Target: Pyridoxamine 5'-phosphate oxidase N-terminal domain-containing protein, from bacteria: MHERPDDLAALQQTIDESFRTAGSHLQEIATPDRRPDAAEVAERLTGMRLLVLATSTRDGRPINGPVDGIFYRGRFHFGSSADSLRYRHLTERPAVSATHLPDESFAVTVHGDAEFIDIDADEHAEFRQTLLGIYLPLYGEQWAEMLDTGVWYARINPRKMFTFAMTDLG
Starting binder, a 64-residue minibinder and the first baseline: SPLDFVKKNIDNRKLLRHYLKMQGGPGNEKKLKEIAEVVLEKHPDDEYFREFLKSDPEEFLARH
The verdicts on binding below were read off predicted structures of the complex, so both were computed and neither was measured.

### Mutant 1: Asn12

The mutation was serine in place of Asn12, a loop residue between the binder's first two helices. In the baseline, the Asn12 side chain hydrogen-bonded to the backbone of the target's Tyr139. This mutant was predicted to bind much more weakly, and the baseline stayed as it was. The model no longer placed Ser12 with any confidence, so its contacts can't be read. Serine is polar too, but shorter, and may not have reached the target.

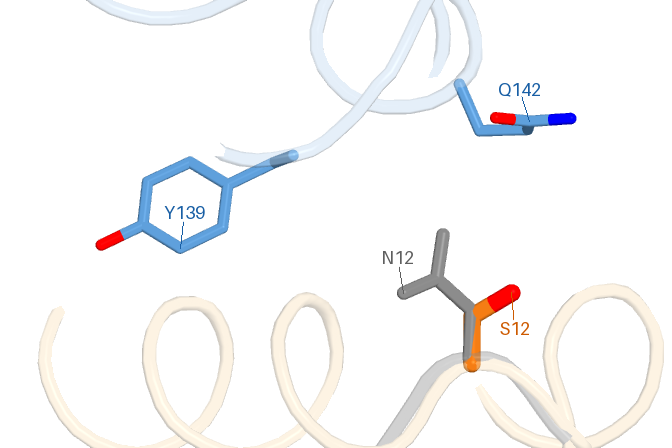
Serine in place of Asn12 (orange, old side chain gray), laid onto the earlier design's pose near target residues Tyr139 and Gln142 (blue). Throughout, dashed lines are the polar contacts of just the one model drawn; the text follows the consensus of the predictions, so the two can differ.

### Mutant 2: Lys14 and Tyr19

Two mutations on helix 2 came together: arginine in place of Lys14 and phenylalanine in place of Tyr19. Lys14 hydrogen-bonded to the backbone of the target's Leu138 and packed on Tyr139. Tyr19 lay against the target's Met146 and Thr149, with a hydrogen bond to Thr149. The pair was predicted to be harmless, neither better nor worse, and was not carried forward. Arg14 packed on Leu138 and Tyr139, while Phe19 kept both packing contacts without the hydrogen bond. Probably the aromatic ring mattered more than the hydroxyl, though one change could have masked the other.

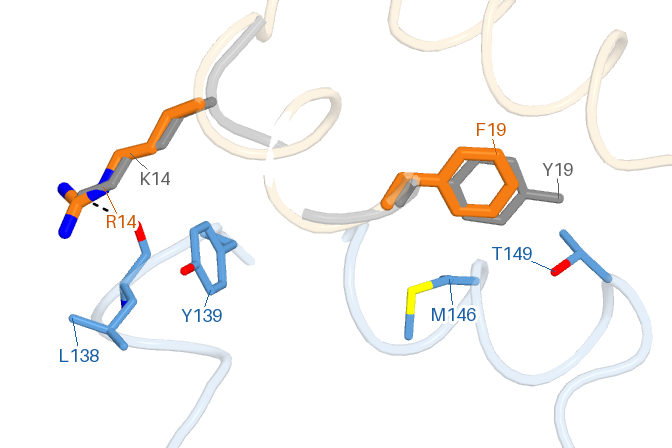
Arginine in place of Lys14 and phenylalanine in place of Tyr19, with target residues Leu138, Tyr139, Met146 and Thr149.

### Mutant 3: Lys14 and His18

Arginine in place of Lys14 appeared again, now with phenylalanine in place of His18, also on helix 2. His18 packed against the target's Tyr135, Tyr139, Trp143 and Met146, and hydrogen-bonded to Trp143. Affinity was expected to stay about level, so the baseline did not move. Phe18 touched the same four residues but lost the hydrogen bond; Arg14 still packed on Tyr139. A flat aromatic ring seems to have suited this largely aromatic patch with or without the polar contact.

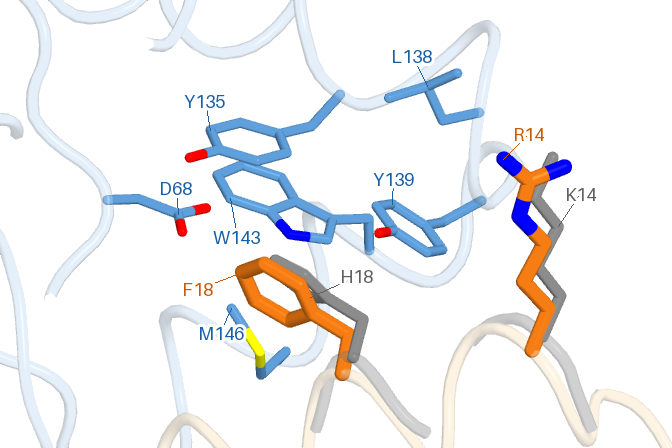
Phenylalanine in place of His18 and arginine in place of Lys14, with target residues including Tyr135, Tyr139, Trp143 and Met146.

### Mutant 4: Gln23

Here methionine took the place of Gln23, near the end of helix 2. Gln23 sat close to the target's Ser81, Asp83, Thr149 and Val151 without making firm contact with any of them. On its own, this mutation was expected to enhance affinity, and Met23 became part of the new baseline. Met23 packed on Ser81, and the binder's Asn28 now packed on Asp83, while His18 lost its packing on Trp143 and Met146. A likely reason is that methionine gives up less on being buried than glutamine, whose polar amide had no partner here.

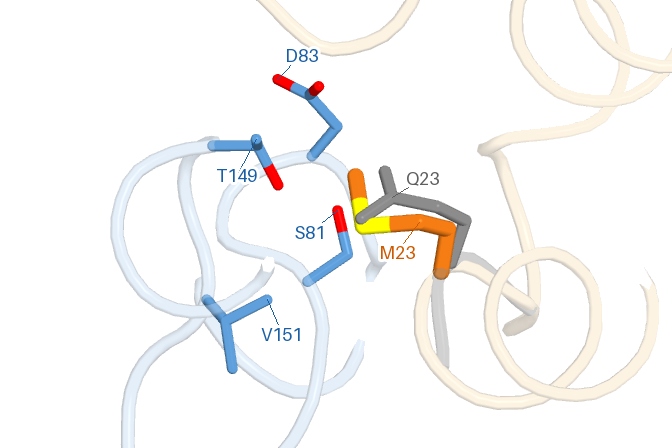
Methionine in place of Gln23, with target residues Ser81, Asp83, Thr149 and Val151.

### Mutant 5: Tyr19 and Lys31

This mutant paired isoleucine in place of Tyr19 with arginine in place of Lys31 on helix 3. Tyr19 still packed on Met146 and Thr149 and hydrogen-bonded to Thr149, and Lys31 formed a salt bridge with the target's Asp83. The combination was predicted to be severely harmful and was dropped. Arg31 kept the salt bridge, but Ile19 reached only Met146. Lys14's hydrogen bond to Leu138 and a backbone pairing between the binder's Pro26 and the target's Leu85 also disappeared. Losing the ring at position 19 is the likelier cause, though the two changes weren't separated.

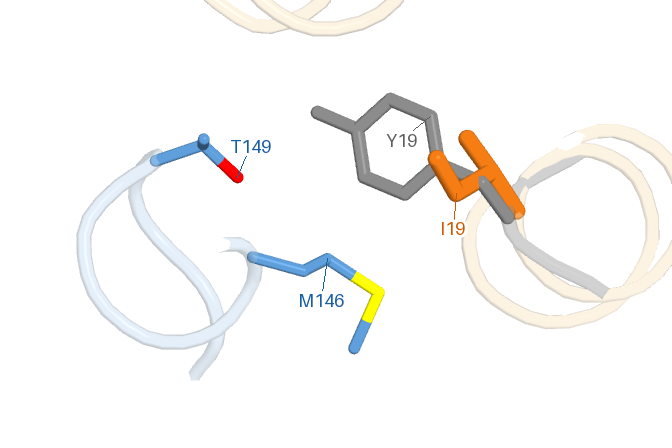
Isoleucine in place of Tyr19, with target residues Met146 and Thr149.

### Mutant 6: Leu15 and Asn28

Next came valine in place of Leu15 on helix 2 and glutamine in place of Asn28 in the following loop. Leu15 packed on the target's Tyr139, Gln142 and Trp143; Asn28 packed on Asp83. Predicted binding was far weaker, and the baseline held. The contacts don't show why: Val15 touched the same three residues, and Gln28 even gained a hydrogen bond to Ser81 and packing on Ser84. Valine is smaller than leucine and may have filled the space less well.

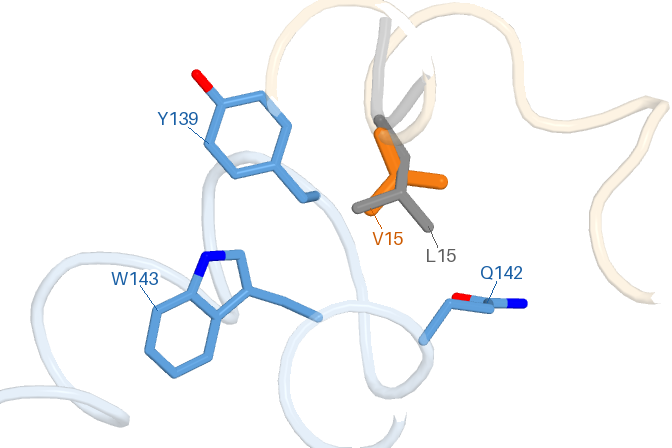
Valine in place of Leu15, with target residues Tyr139, Gln142 and Trp143.

### Mutant 7: Tyr19 and Pro26

Methionine in place of Tyr19 was combined with valine in place of Pro26, a loop residue. Pro26 packed on the target's Ile63 and Leu85 and paired with Leu85 through its backbone. This mutant was expected to reduce affinity, so neither change was kept. Met19 packed on Met146 and Thr149 but made no hydrogen bond, while Val26 packed on Leu85 alone and lost the backbone pairing. Either that loss or the missing aromatic ring could be to blame.

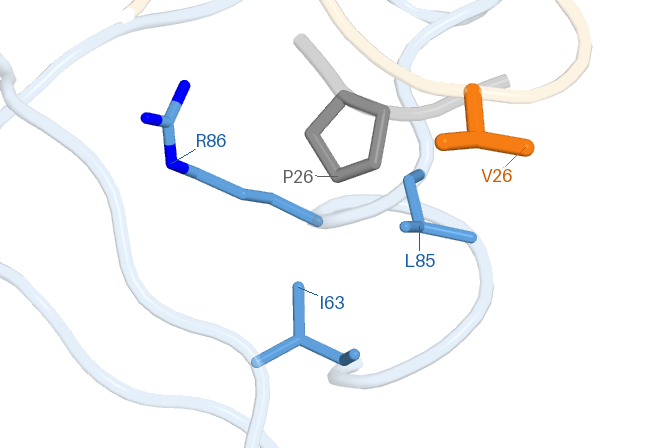
Valine in place of Pro26, with target residues Ile63, Leu85 and Arg86.

### Mutant 8: Pro26 and His64

Glycine in place of Pro26 was tested with arginine in place of His64, the binder's last residue. Pro26 had the contacts just described; His64 had no steady contact with the target. The pair was predicted to bind more tightly, and both mutations joined Met23 in the baseline. Gly26 kept the backbone pairing with Leu85, and neighboring Gly25 gained backbone pairings with Leu85 and Arg86. Arg64 packed on the target's Leu50 and Pro66, hydrogen-bonded to Pro66's backbone and formed a salt bridge with Asp68. Arginine's positive charge suits Asp68, but the gain can't be divided between the two changes.

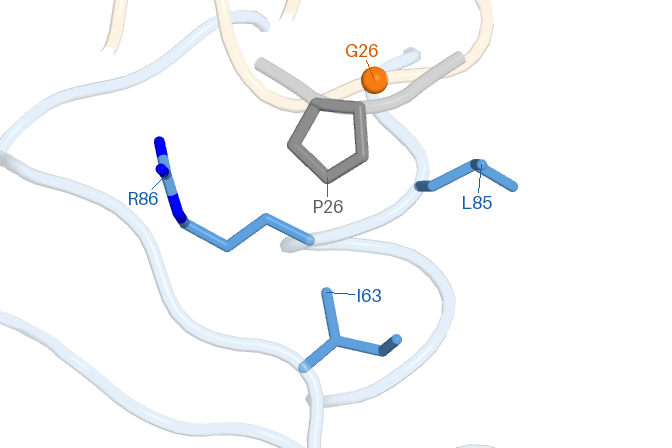
Glycine in place of Pro26, with target residues Ile63, Leu85 and Arg86.

### Mutant 9: Phe5 and His18

Leucine in place of Phe5 on helix 1 accompanied methionine in place of His18. Phe5 packed on the target's Glu145, Met146 and Thr149; His18 packed on Tyr135 and Tyr139 and hydrogen-bonded to Trp143. Together they were predicted to be very harmful, leaving the baseline alone. Leu5 touched the same residues as Phe5, and Met18 packed on four residues but lost the hydrogen bond. Contacts alone don't explain so large a drop. Both changes removed an aromatic ring, which may be the common thread.

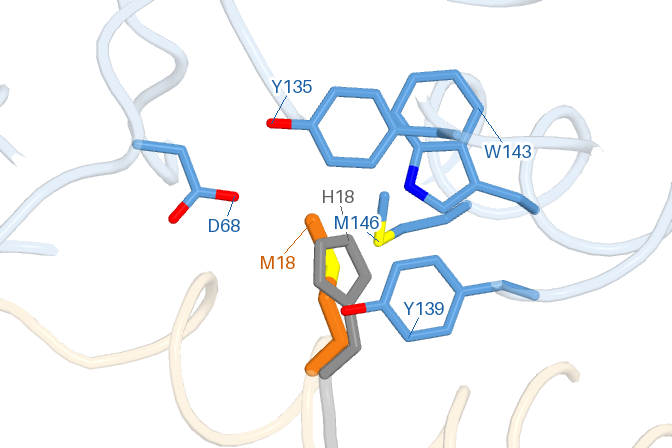
Methionine in place of His18, with target residues including Tyr135, Tyr139, Trp143 and Met146.

### Mutant 10: Asn12 and Met23

This one carried leucine in place of Asn12 and leucine in place of Met23. Asn12 still hydrogen-bonded to Tyr139's backbone, and Met23 packed on Ser81. No real change in affinity was expected, and the baseline stayed. Leu12 lost the hydrogen bond but packed on the target's Gln142, and Leu23 packed on Ser81 as methionine had. Packing at position 12 may have made up for the lost bond, something the smaller serine could hardly do.

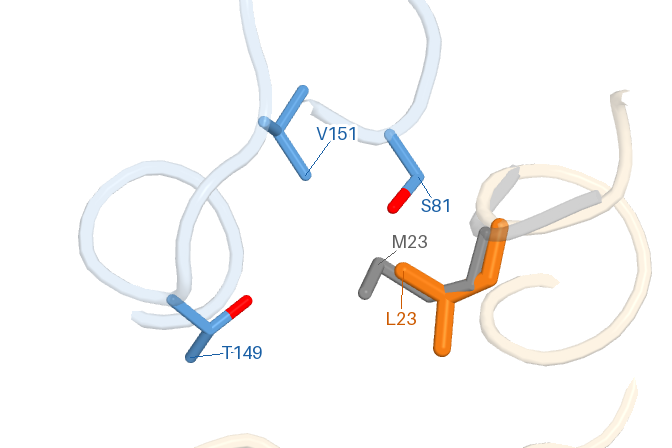
Leucine in place of Met23, with target residues Ser81, Thr149 and Val151.

### Mutant 11: Asn28

Tyrosine in place of Asn28 was a single mutation. Asn28 now sat loosely near the target's Ser81, Asp83 and Ser84. The mutant was predicted to bind more weakly and was set aside. Tyr28 did pack on Ser81 and Asp83, but the salt bridge between the binder's Lys31 and Asp83 was gone. The bulky ring probably cost more there than its new contacts returned.

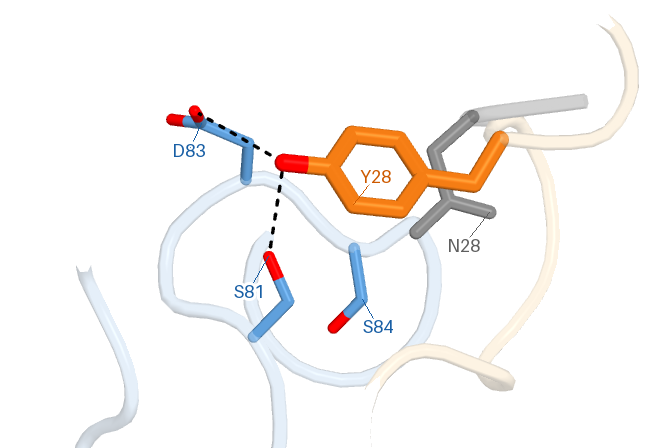
Tyrosine in place of Asn28, with target residues Ser81, Asp83 and Ser84.

### Mutant 12: Leu15 and Gly24

Lysine in place of Leu15 came with alanine in place of Gly24, in the loop after helix 2. Leu15 packed on Tyr139, Gln142 and Trp143, and Gly24's backbone hydrogen-bonded to the target's Ser80. Affinity was expected to fall sharply, so the baseline was unchanged. Neither new residue was placed confidently. Burying lysine's charge where leucine had packed is a plausible cause, though the alanine may have contributed.

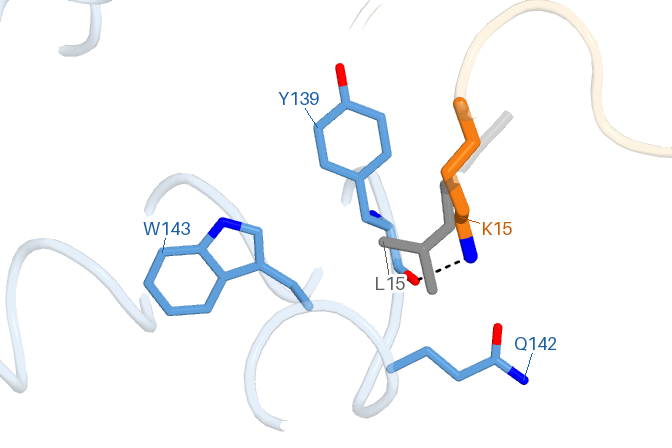
Lysine in place of Leu15, with target residues Tyr139, Gln142 and Trp143.

### Mutant 13: Leu15 and Asn28

Phenylalanine in place of Leu15 was joined by glutamate in place of Asn28. The old residues had the contacts already described: firm packing for Leu15, loose proximity for Asn28. This was another mutant predicted to be strongly harmful, and it was not kept. Phe15 added Met146 to leucine's contacts, but Tyr19 lost both its contacts with Thr149, and Met22 no longer packed on Gly79. Glu28 sat close to Asp83, where two negative charges should repel; the larger ring at position 15 may also have disturbed its neighbors.

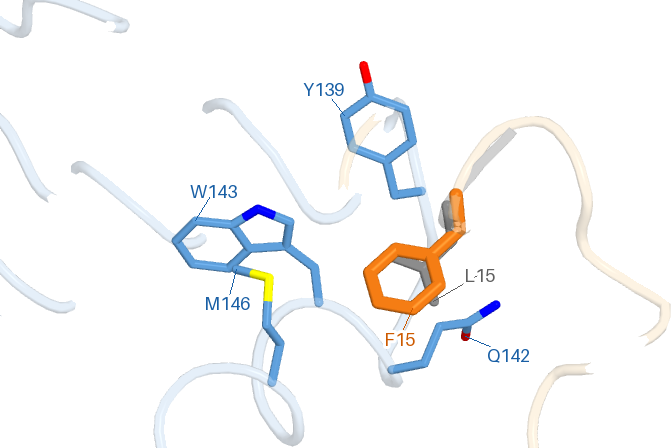
Phenylalanine in place of Leu15, with target residues Tyr139, Gln142, Trp143 and Met146.

### Mutant 14: Tyr19

Tryptophan in place of Tyr19 was tested alone. Tyr19 packed on Met146 and Thr149 and hydrogen-bonded to Thr149. The prediction was weaker binding, and tyrosine stayed in the baseline. Trp19 kept the hydrogen bond and the packing on Met146, but Gly25's backbone pairing with Arg86, Gly26's with Leu85 and Lys31's salt bridge with Asp83 were all lost. Tryptophan is aromatic but larger, and its bulk may have shifted the binder.

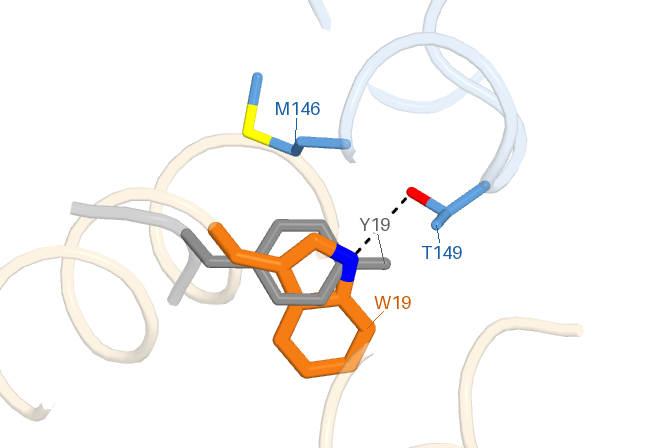
Tryptophan in place of Tyr19, with target residues Met146 and Thr149.

### Mutant 15: Gly25

Alanine in place of Gly25 was also a lone mutation. Gly25 paired through its backbone with the target's Leu85 and Arg86. The change was expected to reduce affinity and went no further. Ala25 lay near Ser84 and Leu85 but made neither pairing. Even one added methyl group was probably too much in this tight stretch.

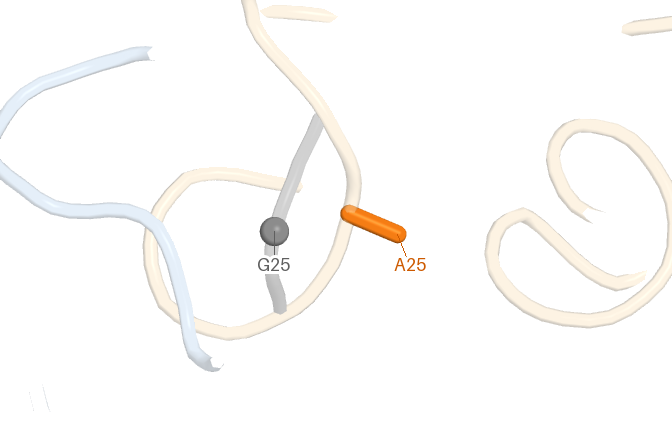
Alanine in place of Gly25, with the old binder laid onto the new pose and no target residue close enough to be drawn.

### Mutant 16: Lys8 and Leu61

Isoleucine in place of Lys8 on helix 1 was paired with glutamate in place of Leu61 on the last helix. Lys8 formed a salt bridge with the target's Glu145, while Leu61 only came near Pro66. A large loss of affinity was predicted, and the baseline remained. Neither new residue had a confident position. Isoleucine has no charge to offer Glu145, which probably hurt, but the part played by Glu61 is unknown.

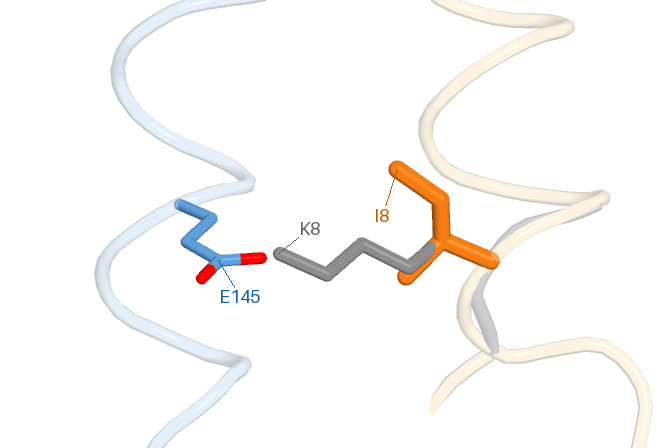
Isoleucine in place of Lys8, laid onto the earlier design's pose near target residue Glu145.

### Mutant 17: Phe5 and Gly25

Methionine in place of Phe5 was combined with proline in place of Gly25. Phe5 packed on Glu145, Met146 and Thr149, and Gly25 made its two backbone pairings. The mutant was predicted to bind far more weakly. Met5 kept all three contacts, but Pro25 made neither pairing, and Arg64 lost its hydrogen bond to Pro66. Proline lacks the backbone N–H that glycine has, a likely handicap here, though losing Phe5's ring may have added to it.

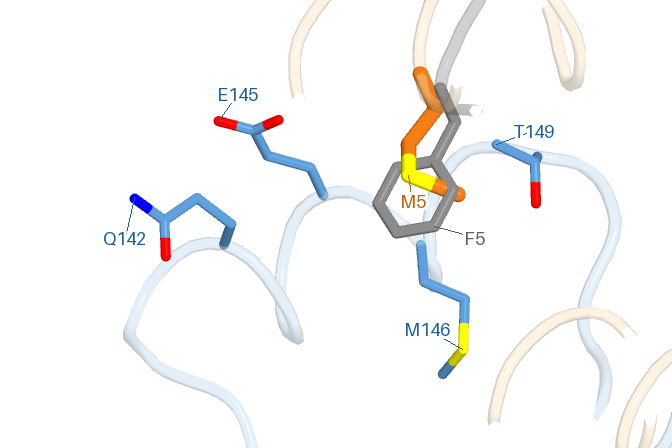
Methionine in place of Phe5, with target residues Gln142, Glu145, Met146 and Thr149.

### The final design and what this target wants

The best design was the baseline set by mutant 8, with Met23, Gly26 and Arg64, and it was predicted to bind much more tightly than the starting binder: SPLDFVKKNIDNRKLLRHYLKMMGGGGNEKKLKEIAEVVLEKHPDDEYFREFLKSDPEEFLARR

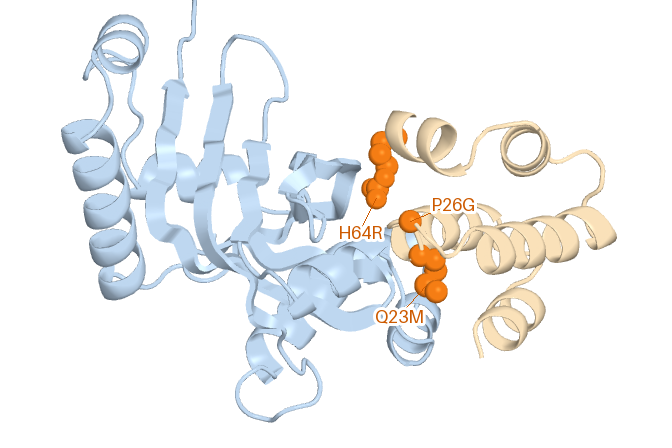
The whole final complex, with the target pale blue, the binder pale orange and the side chains that differ from the start as orange spheres.

The predictions favor an aromatic face on helices 1 and 2. Position 19 wants a ring of tyrosine or phenylalanine size; tryptophan was worse, and isoleucine and methionine did poorly in pairs. Position 18 accepted histidine or phenylalanine, and Phe5 is best left alone, though its replacements were never tested singly. Leucine is the safe choice at 15, since smaller, larger and charged replacements all came with large predicted losses, each alongside a second change.

Charge should match the target: keep lysine at 8 facing Glu145, lysine at 31 facing Asp83, and probably arginine at 64 facing Asp68. Avoid a negative or bulky residue at 28. Position 23 favors a nonpolar side chain, methionine or perhaps leucine. Position 12 should not be serine; asparagine is the safer pick.

In the loop, keep Gly25, whose backbone meets Leu85 and Arg86, and prefer glycine at 26, with the caution that its benefit was never separated from that of Arg64.